# Substitutions in a nanobody against a phage tail assembly chaperone

The binder covers a largely helical surface of the phage tail assembly chaperone (TAC) from Carboxydocella. The site includes a leucine-rich patch bordered by charged residues, a neighbouring loop, and a helix near the end of the chain.

Target sequence: MSKYLAFEDIINKPDLDEKELFVPEWDGYVKIRGLTKAQQQAMRRQASTANGQIDTDKLETIMLASCLVEPAITMDQAEQLKNKSAAAIDRILREILELAGLTEEAQKEAMKSFRPGV

Starting nanobody: QVQLVESGGGLVQPGGSLRLSCAASGSISSFFIIGWYRQAPGEQRESVASMHLQVIIIYADSVKGRFTISRDNAKNTVALQMNSLKPEDTAVYYCHALKLTADGQDNYWGQGTQVTVSS

Computed backbone of the complex, before any changes:
């Protein structure tokens, strides 16, 4: 066996984590799941403006709709959910960002661009 | 293009306070991440405090309870209030901003401001 992965080994291995979150404001649990690369790219396209920038409010809605698996919700329901406690929604979004690796990837890439003194 | 200009660094005694400010040339509401990094001599650069999606705040463990990040959208500024400063907080502090794009990200850095905590 090679020490390197074969393509079939990669494709067949489940690699998305799920996480249960207690939401004190609602006295209950929700479940979130990470995103595939294809899902992340689709999310960015859906949130894009005409100038190639990302509408962050729309991105939040898409993250809720895409990453909540219990309860599974539609885009319209995700918009309604944003009328709930900001503390609860922000906690869920923070956990989604961490589980999907968006914050870690962004910071790692940012460190590559760091050029002090220029 | 976005320009970031830090101010508010200086020399303080242990236990003292400083407030850093970062002025941005564009709207700060468009950033996926805006926040502060620091680098001490001989150390790796580290994230100190960051604001994600305009509202989600993350602090390094070493500064929790002592530092507070805040924003003023009208002035296009982000501030870092640093209380109970320790010699270990001595570093150059950099403002950092990140915009997501459809297939990547744009990163912006300030020139840095020196914070020295010494008796």
């Amino acid at each position: 066996m090679s020490k390197y992965l074969a393509f079939e080994d990669i494709i067949n291995k489940p690699d998305l984590d799920e996480k249960e979150l207690f939401v004190p404001e609602w006295d209950g649990y929700v479940k979130i799941r990470g995103l595939t690369k294809a899902q992340q790219q689709a999310m960015r396209r859906q949130a894009s403006t005409a100038n190639g920038q990302i509408d962050t409010d729309k991105l939040e809605t898409i993250m809720l709709a895409s990453c909540l698996v219990e309860p599974a919700i539609t885009m319209d329901q995700a918009e309604q959910l944003k009328n709930k406690s900001a503390a609860a929604i922000d906690r869920i979004l923070r956990e989604i960002l961490e589980l999907a690796g968006l914050t870690e990837e962004a910071q790692k890439e940012a460190m590559k661009s760091f050029r002090p003194g220029v | 293009q976005v320009q970031l200009v830090e101010s508010g660094g200086g020399l303080v005694q242990p236990g003292g306070s400083l407030r850093l400010s970062c002025a941005a040339s564009g709207s700060i509401s468009s950033f996926f991440i805006i926040g502060w990094y620091r680098q001490a001599p001989g150390e790796q650069r580290e994230s100190v405090a960051s604001m994600h999606l305009q509202v989600i705040i993350i602090y390094a463990d070493s500064v929790k309870g002592r530092f507070t990040i805040s924003r003023d959208n009208a002035k296009n500024t982000v501030a870092l209030q640093m209380n109970s400063l320790k010699p270990e907080d001595t570093a150059v502090y950099y403002c950092h901003a990140l915009k997501l794009t459809a297939d990547g990200q744009d990163n912006y850095w300030g020139q840095g401001t020196q914070v020295t905590v010494s008796s």

Everything said here about structure and binding comes from computational prediction, with nothing measured. Residues are numbered sequentially along each chain, without an antibody numbering scheme. Each design is made from, and compared with, the best one so far, called the parent. Substitutions are always in the binder.

## 1. Leu53Asp, Ile58Val, Asp103Val

In CDR2, binder Leu53 rests against target Thr56, Glu60, Met63 and Leu97, while binder Ile58 has no steady partner. Asp103 in CDR3 grazes target Arg44.

Predicted engagement of the target by this variant wanes. The binder cannot be placed with confidence, so its new contacts are unknown. A plausible cause is the negative charge replacing leucine beside target Glu60, though the other substitutions may contribute.

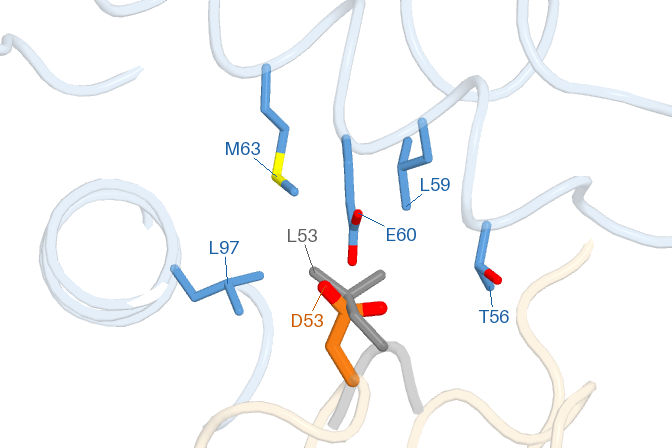
Leu53Asp near target Thr56, Glu60, Met63 and Leu97, with the old side chain gray, the new one orange and target residues blue. Dashes in these pictures mark polar contacts in a single prediction; the discussion ignores those that don't recur across predictions.

## 2. Phe32Met, Thr101Ser

Phe32 in CDR1 lies on target Leu59, Leu97 and Leu102. Thr101 in CDR3 skims target Arg44 and the loop from Gly52 to Ile54.

With both substitutions, binding is expected to decrease relative to the parent. No reliable bound arrangement emerges. Flexible methionine may cover the leucines less well than a flat ring, but its effect is not isolated.

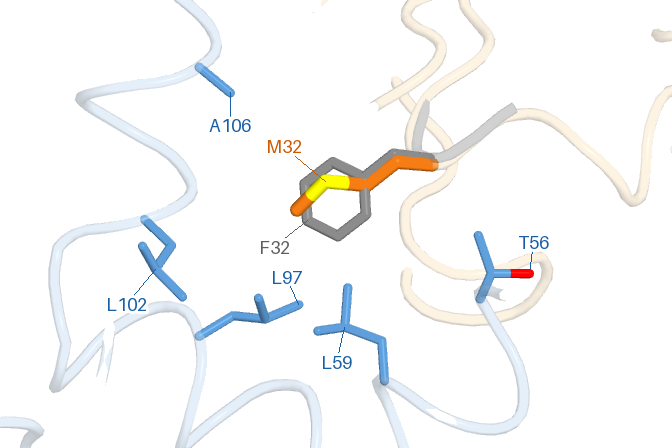
Phe32Met beside target Leu59, Leu97 and Leu102.

## 3. Thr101Tyr, Ala102Leu, Asn107His

All three positions belong to CDR3. Thr101 and Ala102 lightly touch target Arg44 and the nearby loop, and binder Asn107 meets target Ala110 and Ser113.

Bottom line on this trio: predicted binding is unaffected. Binder Tyr101 and Leu102 make backbone hydrogen bonds to target Arg44 and Gly52, respectively, and binder His107 adds target Glu109. Contacts with target Ala106 and Met111 are lost elsewhere, perhaps cancelling the gains. The starting design remains the parent.

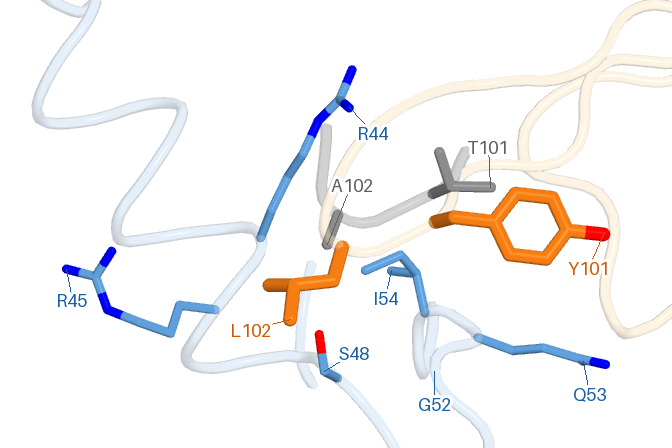
Ala102Leu and Thr101Tyr with target Arg44, Arg45, Gly52 and Gln53.

## 4. Val55Arg

Val55 in CDR2 sits against target Asp90, setting a hydrocarbon beside an acidic residue.

With Val55Arg, the modelled complex seems far more tightly bound, and this design becomes the parent. Arginine keeps the contact and adds a salt bridge to target Asp90, while binder His52 gains packing with target Leu97 and a hydrogen bond to Thr103. The lone substitution accounts for the gain, probably by giving the carboxylate a polar partner.

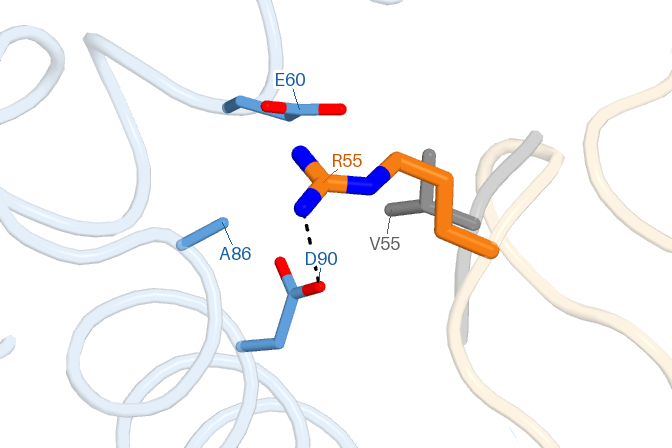
Val55Arg with target Glu60, Ala86 and Asp90.

## 5. Ile56Tyr, Gln105Tyr

Ile56 in CDR2 nestles among target Asp90, Leu93, Arg94 and Leu97. Gln105 in CDR3 contacts target Ala106 and Glu109, hydrogen bonding to the alanine's backbone.

Predicted engagement of the target falls sharply. Binder Tyr56 and Tyr105 hydrogen bond to target Asp90 and Glu105, respectively, but binder His52 loses its recent gains and Leu53 leaves target Met63. The bulky rings may displace neighbours at a cost the new bonds cannot repay.

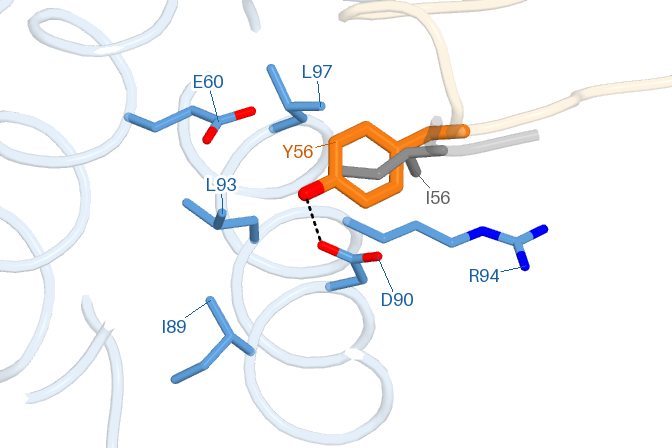
Ile56Tyr among target Asp90, Leu93, Arg94 and Leu97.

## 6. His52Tyr, Thr101Tyr

His52 in CDR2 touches target Leu97 and hydrogen bonds to target Thr103. Binder Thr101 only brushes target Arg44, Gly52 and Ile54.

Once both tyrosines are in place, binding is expected to increase, and the pair is carried forward. Binder Tyr52 keeps both partners without the hydrogen bond. Tyr101 lies against target Gly52 and Gln53, its backbone bonding to target Arg44. Broader aromatic packing may explain the gain, though neither substitution can claim it alone.

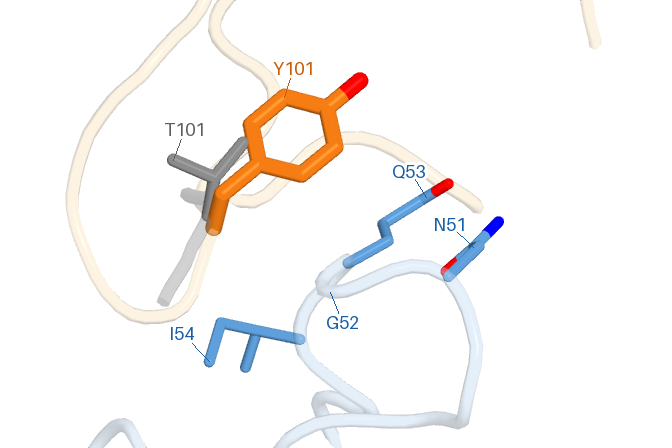
Thr101Tyr beside target Asn51, Gly52, Gln53 and Ile54.

## 7. Ser30Asn, Gln105Asp, Asn107His

Ser30 in CDR1 scarcely reaches target Gln53. In CDR3, Gln105 leans on target Glu109, and Asn107 on target Ala110 and Ser113.

Bottom line on these substitutions: improved predicted binding, and a new parent. Binder Asp105 forms a salt bridge with target Arg44, His107 extends to target Glu109, and binder Asn30 stays peripheral. The charge pair is an appealing explanation, although the three effects are not separated.

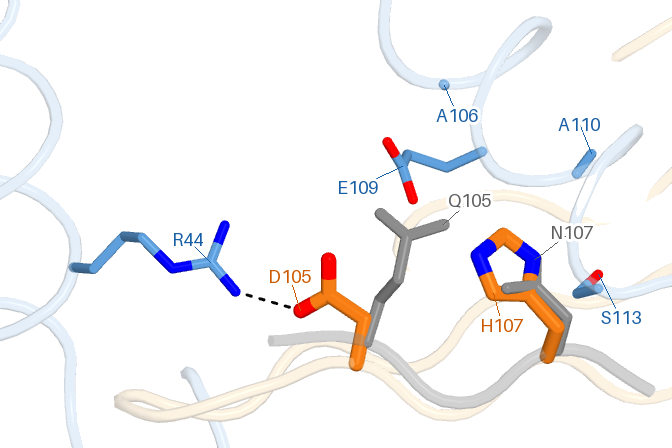
Asn107His and Gln105Asp with target Arg44, Glu109, Ala110 and Ser113.

## 8. Ile56Met, Ile58Trp, His107Met

Binder Ile56 contacts target Asp90, Leu93, Arg94 and Leu97. Binder Ile58 now touches target Thr103, and His107 spans target Glu109, Ala110 and Ser113.

With these substitutions, the modelled complex seems more loosely bound. Binder Trp58 packs broadly and hydrogen bonds to target Glu98, but Met56 and Tyr52 lose target Leu97, and Met107 loses target Ser113. The tryptophan may gain its contacts at its neighbours' expense.

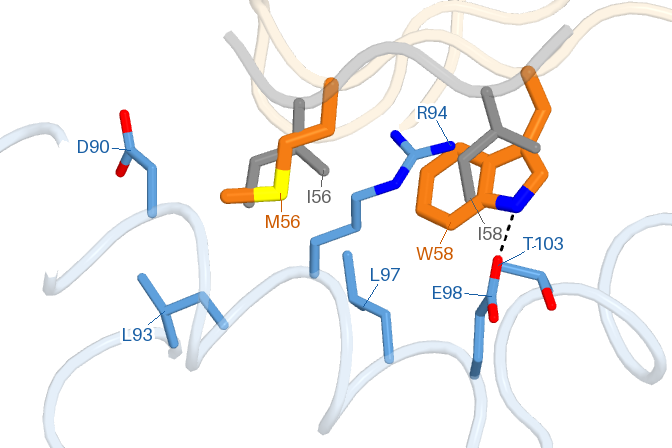
Ile56Met and Ile58Trp with target Arg94, Leu97, Glu98 and Thr103.

## 9. Phe31Trp, Ile58Leu, Lys99Arg

Phe31 in CDR1 grazes target Thr56, Ile58 in CDR2 meets target Thr103, and Lys99 in CDR3 rests on target Gln53.

Predicted engagement of the target persists essentially unchanged, so the parent stays. Binder Leu58 adds target Arg94, while the other two positions keep their partners. Each substitution preserves its side chain's chemical class, which may be why the set is tolerated.

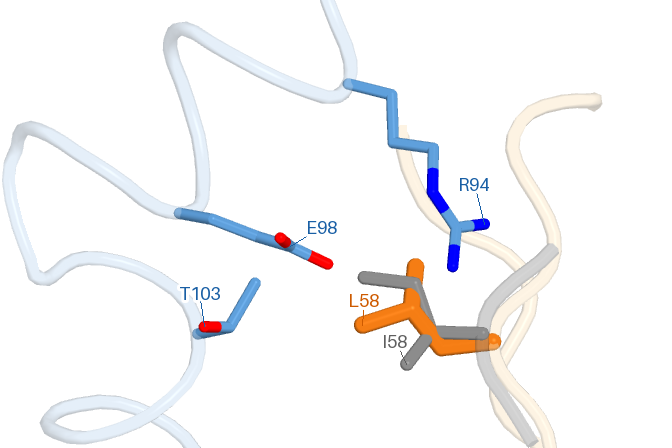
Ile58Leu near target Arg94, Glu98 and Thr103.

## 10. Arg55Val, Lys99Val, Gly104Met

Binder Arg55 now forms salt bridges with both target Glu60 and Asp90. In CDR3, Lys99 contacts target Gln53 and Gly104 brushes target Arg44.

For this variant, binding is expected to decrease relative to the parent. Binder Val99 keeps its partner and Met104 makes a backbone hydrogen bond to target Arg44, but Val55 merely rests against target Asp90. Losing the polar pairing is the likely cause, mirroring design 4.

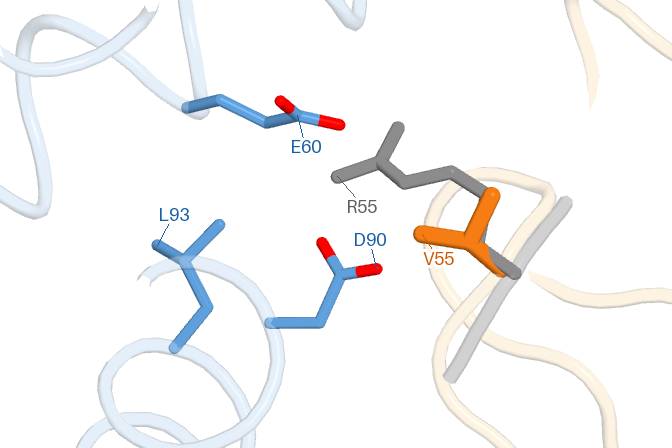
Arg55Val with target Glu60, Asp90 and Leu93.

## 11. Tyr52Gln

Binder Tyr52 lies across target Leu97 and Thr103.

Bottom line on Tyr52Gln: poorer predicted binding. Glutamine still touches target Leu97 and hydrogen bonds to Thr103, while other contacts shift in both directions. A hydrogen bond here apparently does not make up for the tyrosine's broad surface.

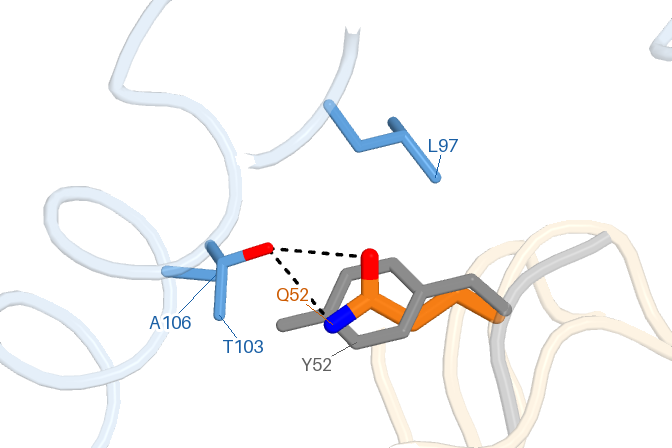
Tyr52Gln beside target Leu97, Thr103 and Ala106.

## 12. Leu53Asp, Tyr101Trp

Binder Leu53 contacts target Thr56 and Glu60. Binder Tyr101 covers target Gly52 and Gln53 and bonds through its backbone to target Arg44.

With this pair, the modelled complex seems far more loosely bound. Binder Trp101 reproduces the tyrosine's contacts. Asp53 hydrogen bonds to target Thr56 but brings its negative charge close to target Glu60. Binder Phe32 also loses target Leu97, and Leu100 loses its backbone bond with target Ile54. Charge repulsion is the leading suspect, consistent with design 1.

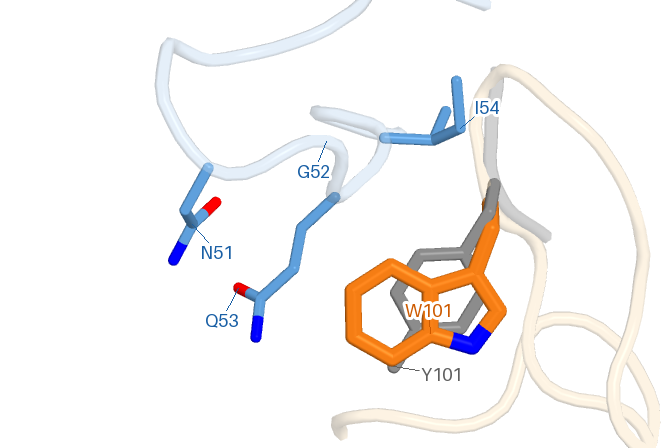
Tyr101Trp beside target Asn51, Gly52, Gln53 and Ile54.

## 13. Leu53His, Leu100Gly, Tyr101Gln

Binder Leu53 touches target Thr56 and Glu60. In CDR3, Leu100 holds target Ile54 through packing and a backbone hydrogen bond, and Tyr101 covers target Gly52 and Gln53.

Predicted engagement of the target weakens. Binder His53 hydrogen bonds to target Glu60, but Gly100 hardly reaches the loop and Gln101 keeps only the backbone bond to target Arg44. The lost grip on the loop may outweigh the new polar contact.

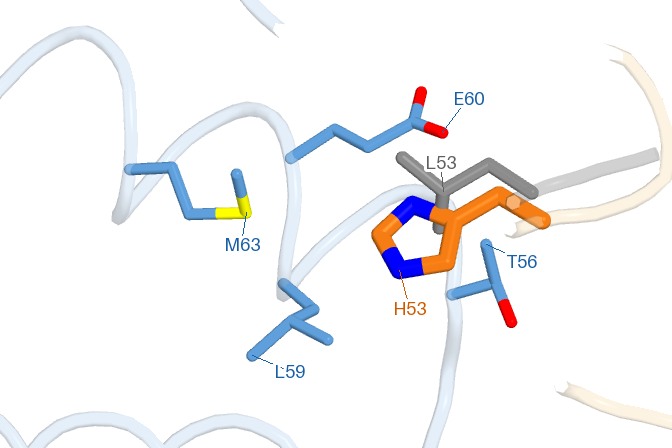
Leu53His with target Thr56, Leu59, Glu60 and Met63.

## 14. Tyr52Met

Methionine replaces the CDR2 tyrosine that contacts target Leu97 and Thr103.

Once Tyr52Met is introduced, binding is expected to decrease relative to the parent. Methionine touches the same two residues, so the contacts do not explain the result. Together with design 11, it suggests that a rigid ring suits this position better than a flexible chain.

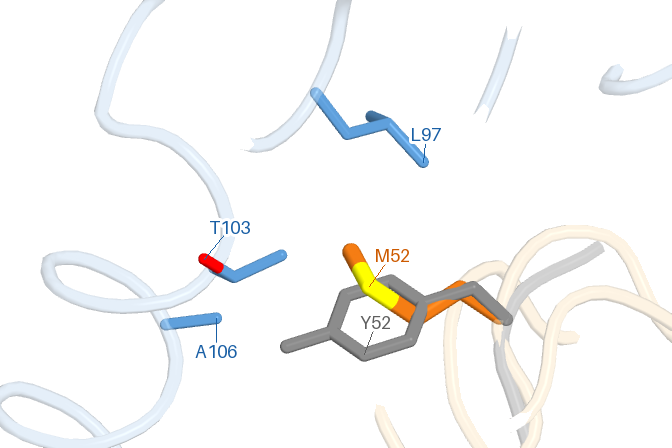
Tyr52Met beside target Leu97, Thr103 and Ala106.

## 15. Arg55Ser, Ile56Val, Lys99Gln

Binder Arg55 pairs with target Glu60 and Asp90, and Ile56 sits among target Asp90, Leu93, Arg94 and Leu97. Binder Lys99 meets target Gln53.

Bottom line on this set: improved predicted binding, and all three are carried forward. Binder Ser55 hydrogen bonds to target Asp90, while Val56 and Gln99 keep their predecessors' partners. Binder Leu53 gains target Leu59, and Gln54 gains hydrogen bonds to target Thr56 and Glu60. Smaller side chains may let CDR2 settle more snugly, and in this setting position 55 appears not to need a charge.

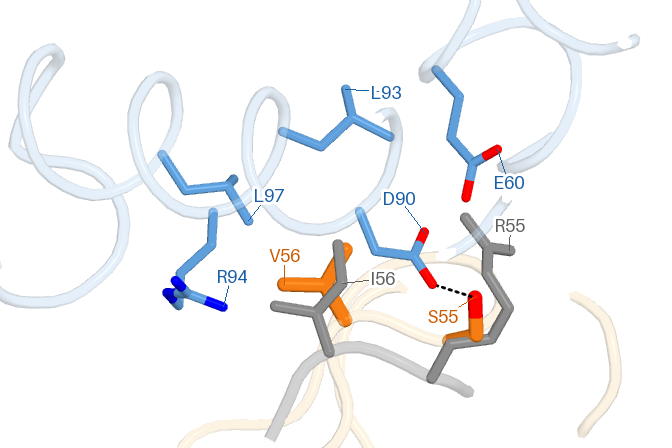
Ile56Val and Arg55Ser with target Glu60, Asp90, Leu93, Arg94 and Leu97.

## 16. Asn30Phe, Tyr52Leu, Leu100Trp

Binder Asn30 now hydrogen bonds to the backbone of target Thr56. Tyr52 contacts target Leu97 and Thr103, and binder Leu100 holds target Ile54.

With these substitutions, the modelled complex seems more loosely bound. Binder Phe30 trades its hydrogen bond for contact with target Gln53, and Leu52 loses target Thr103. Binder Trp100 packs more widely but gives up the backbone bond with target Ile54. The added hydrophobic contact apparently fails to cover these losses.

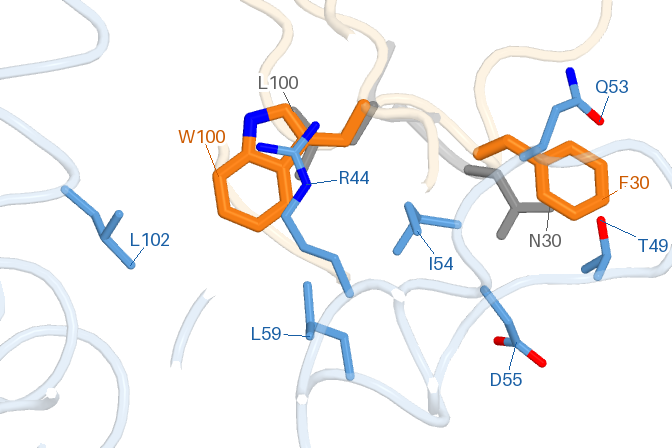
Leu100Trp and Asn30Phe with target Arg44, Gln53, Ile54, Leu59 and Leu102.

## 17. Ser29Gly, Phe32Tyr, Tyr101Thr

In CDR1, Ser29 skims target Thr56 and Phe32 lies on target Leu59 and Leu97. Binder Tyr101 covers target Gly52 and Gln53.

Predicted engagement of the target stays about level, and the parent is kept. Binder Gly29 remains marginal, Tyr32 retains only target Leu59, and Thr101 loses the loop packing while keeping the backbone bond to target Arg44. The contacts do not explain why these losses cost so little, but the ring at binder position 101 may be dispensable.

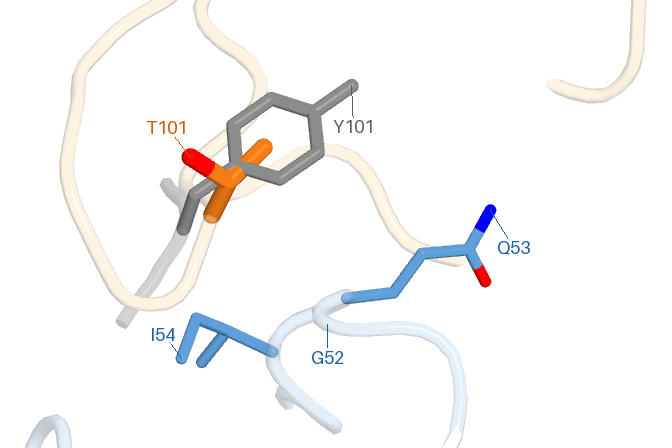
Tyr101Thr beside target Gly52, Gln53 and Ile54.

## The best design and what the target favors

Design 15 is the best overall, with a confidently modelled interface and far better predicted binding than the start. It carries Ser30Asn, His52Tyr, Val55Ser, Ile56Val, Lys99Gln, Thr101Tyr, Gln105Asp and Asn107His.

Final nanobody: QVQLVESGGGLVQPGGSLRLSCAASGSISNFFIIGWYRQAPGEQRESVASMYLQSVIIYADSVKGRFTISRDNAKNTVALQMNSLKPEDTAVYYCHALQLYADGDDHYWGQGTQVTVSS

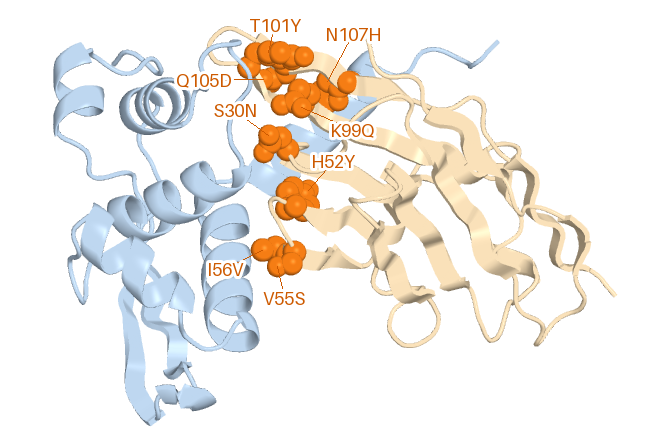
The whole final complex, with the target pale blue, the binder pale orange and side chains that differ from the start as orange spheres.

The predictions most clearly favor two features of CDR2, both supported by single substitutions: tyrosine at 52 against target Leu97 and Thr103, and a polar partner at 55 for target Asp90. Arginine serves there, as does serine alongside binder Val56 and Gln99.

Combined substitutions suggest keeping binder Phe32 and Leu53 on the leucine-rich patch, with a compact, branched hydrophobic residue at 56. In CDR3, they favor Leu100 against target Ile54 and Asp105 opposite target Arg44. Binder His107 and the unvaried framework residues Tyr37, Arg45, Tyr94 and Trp109 cover the target's last helix and adjoining Phe114.

The predictions disfavor an acid at binder position 53 beside target Glu60, valine at 55, and nonaromatic replacements at 52. Tyrosine or methionine at 56 and glycine or tryptophan at 100 also appear only in designs predicted to bind less well. Extra bulk seems a poor trade when it disturbs neighbouring packing or a backbone hydrogen bond.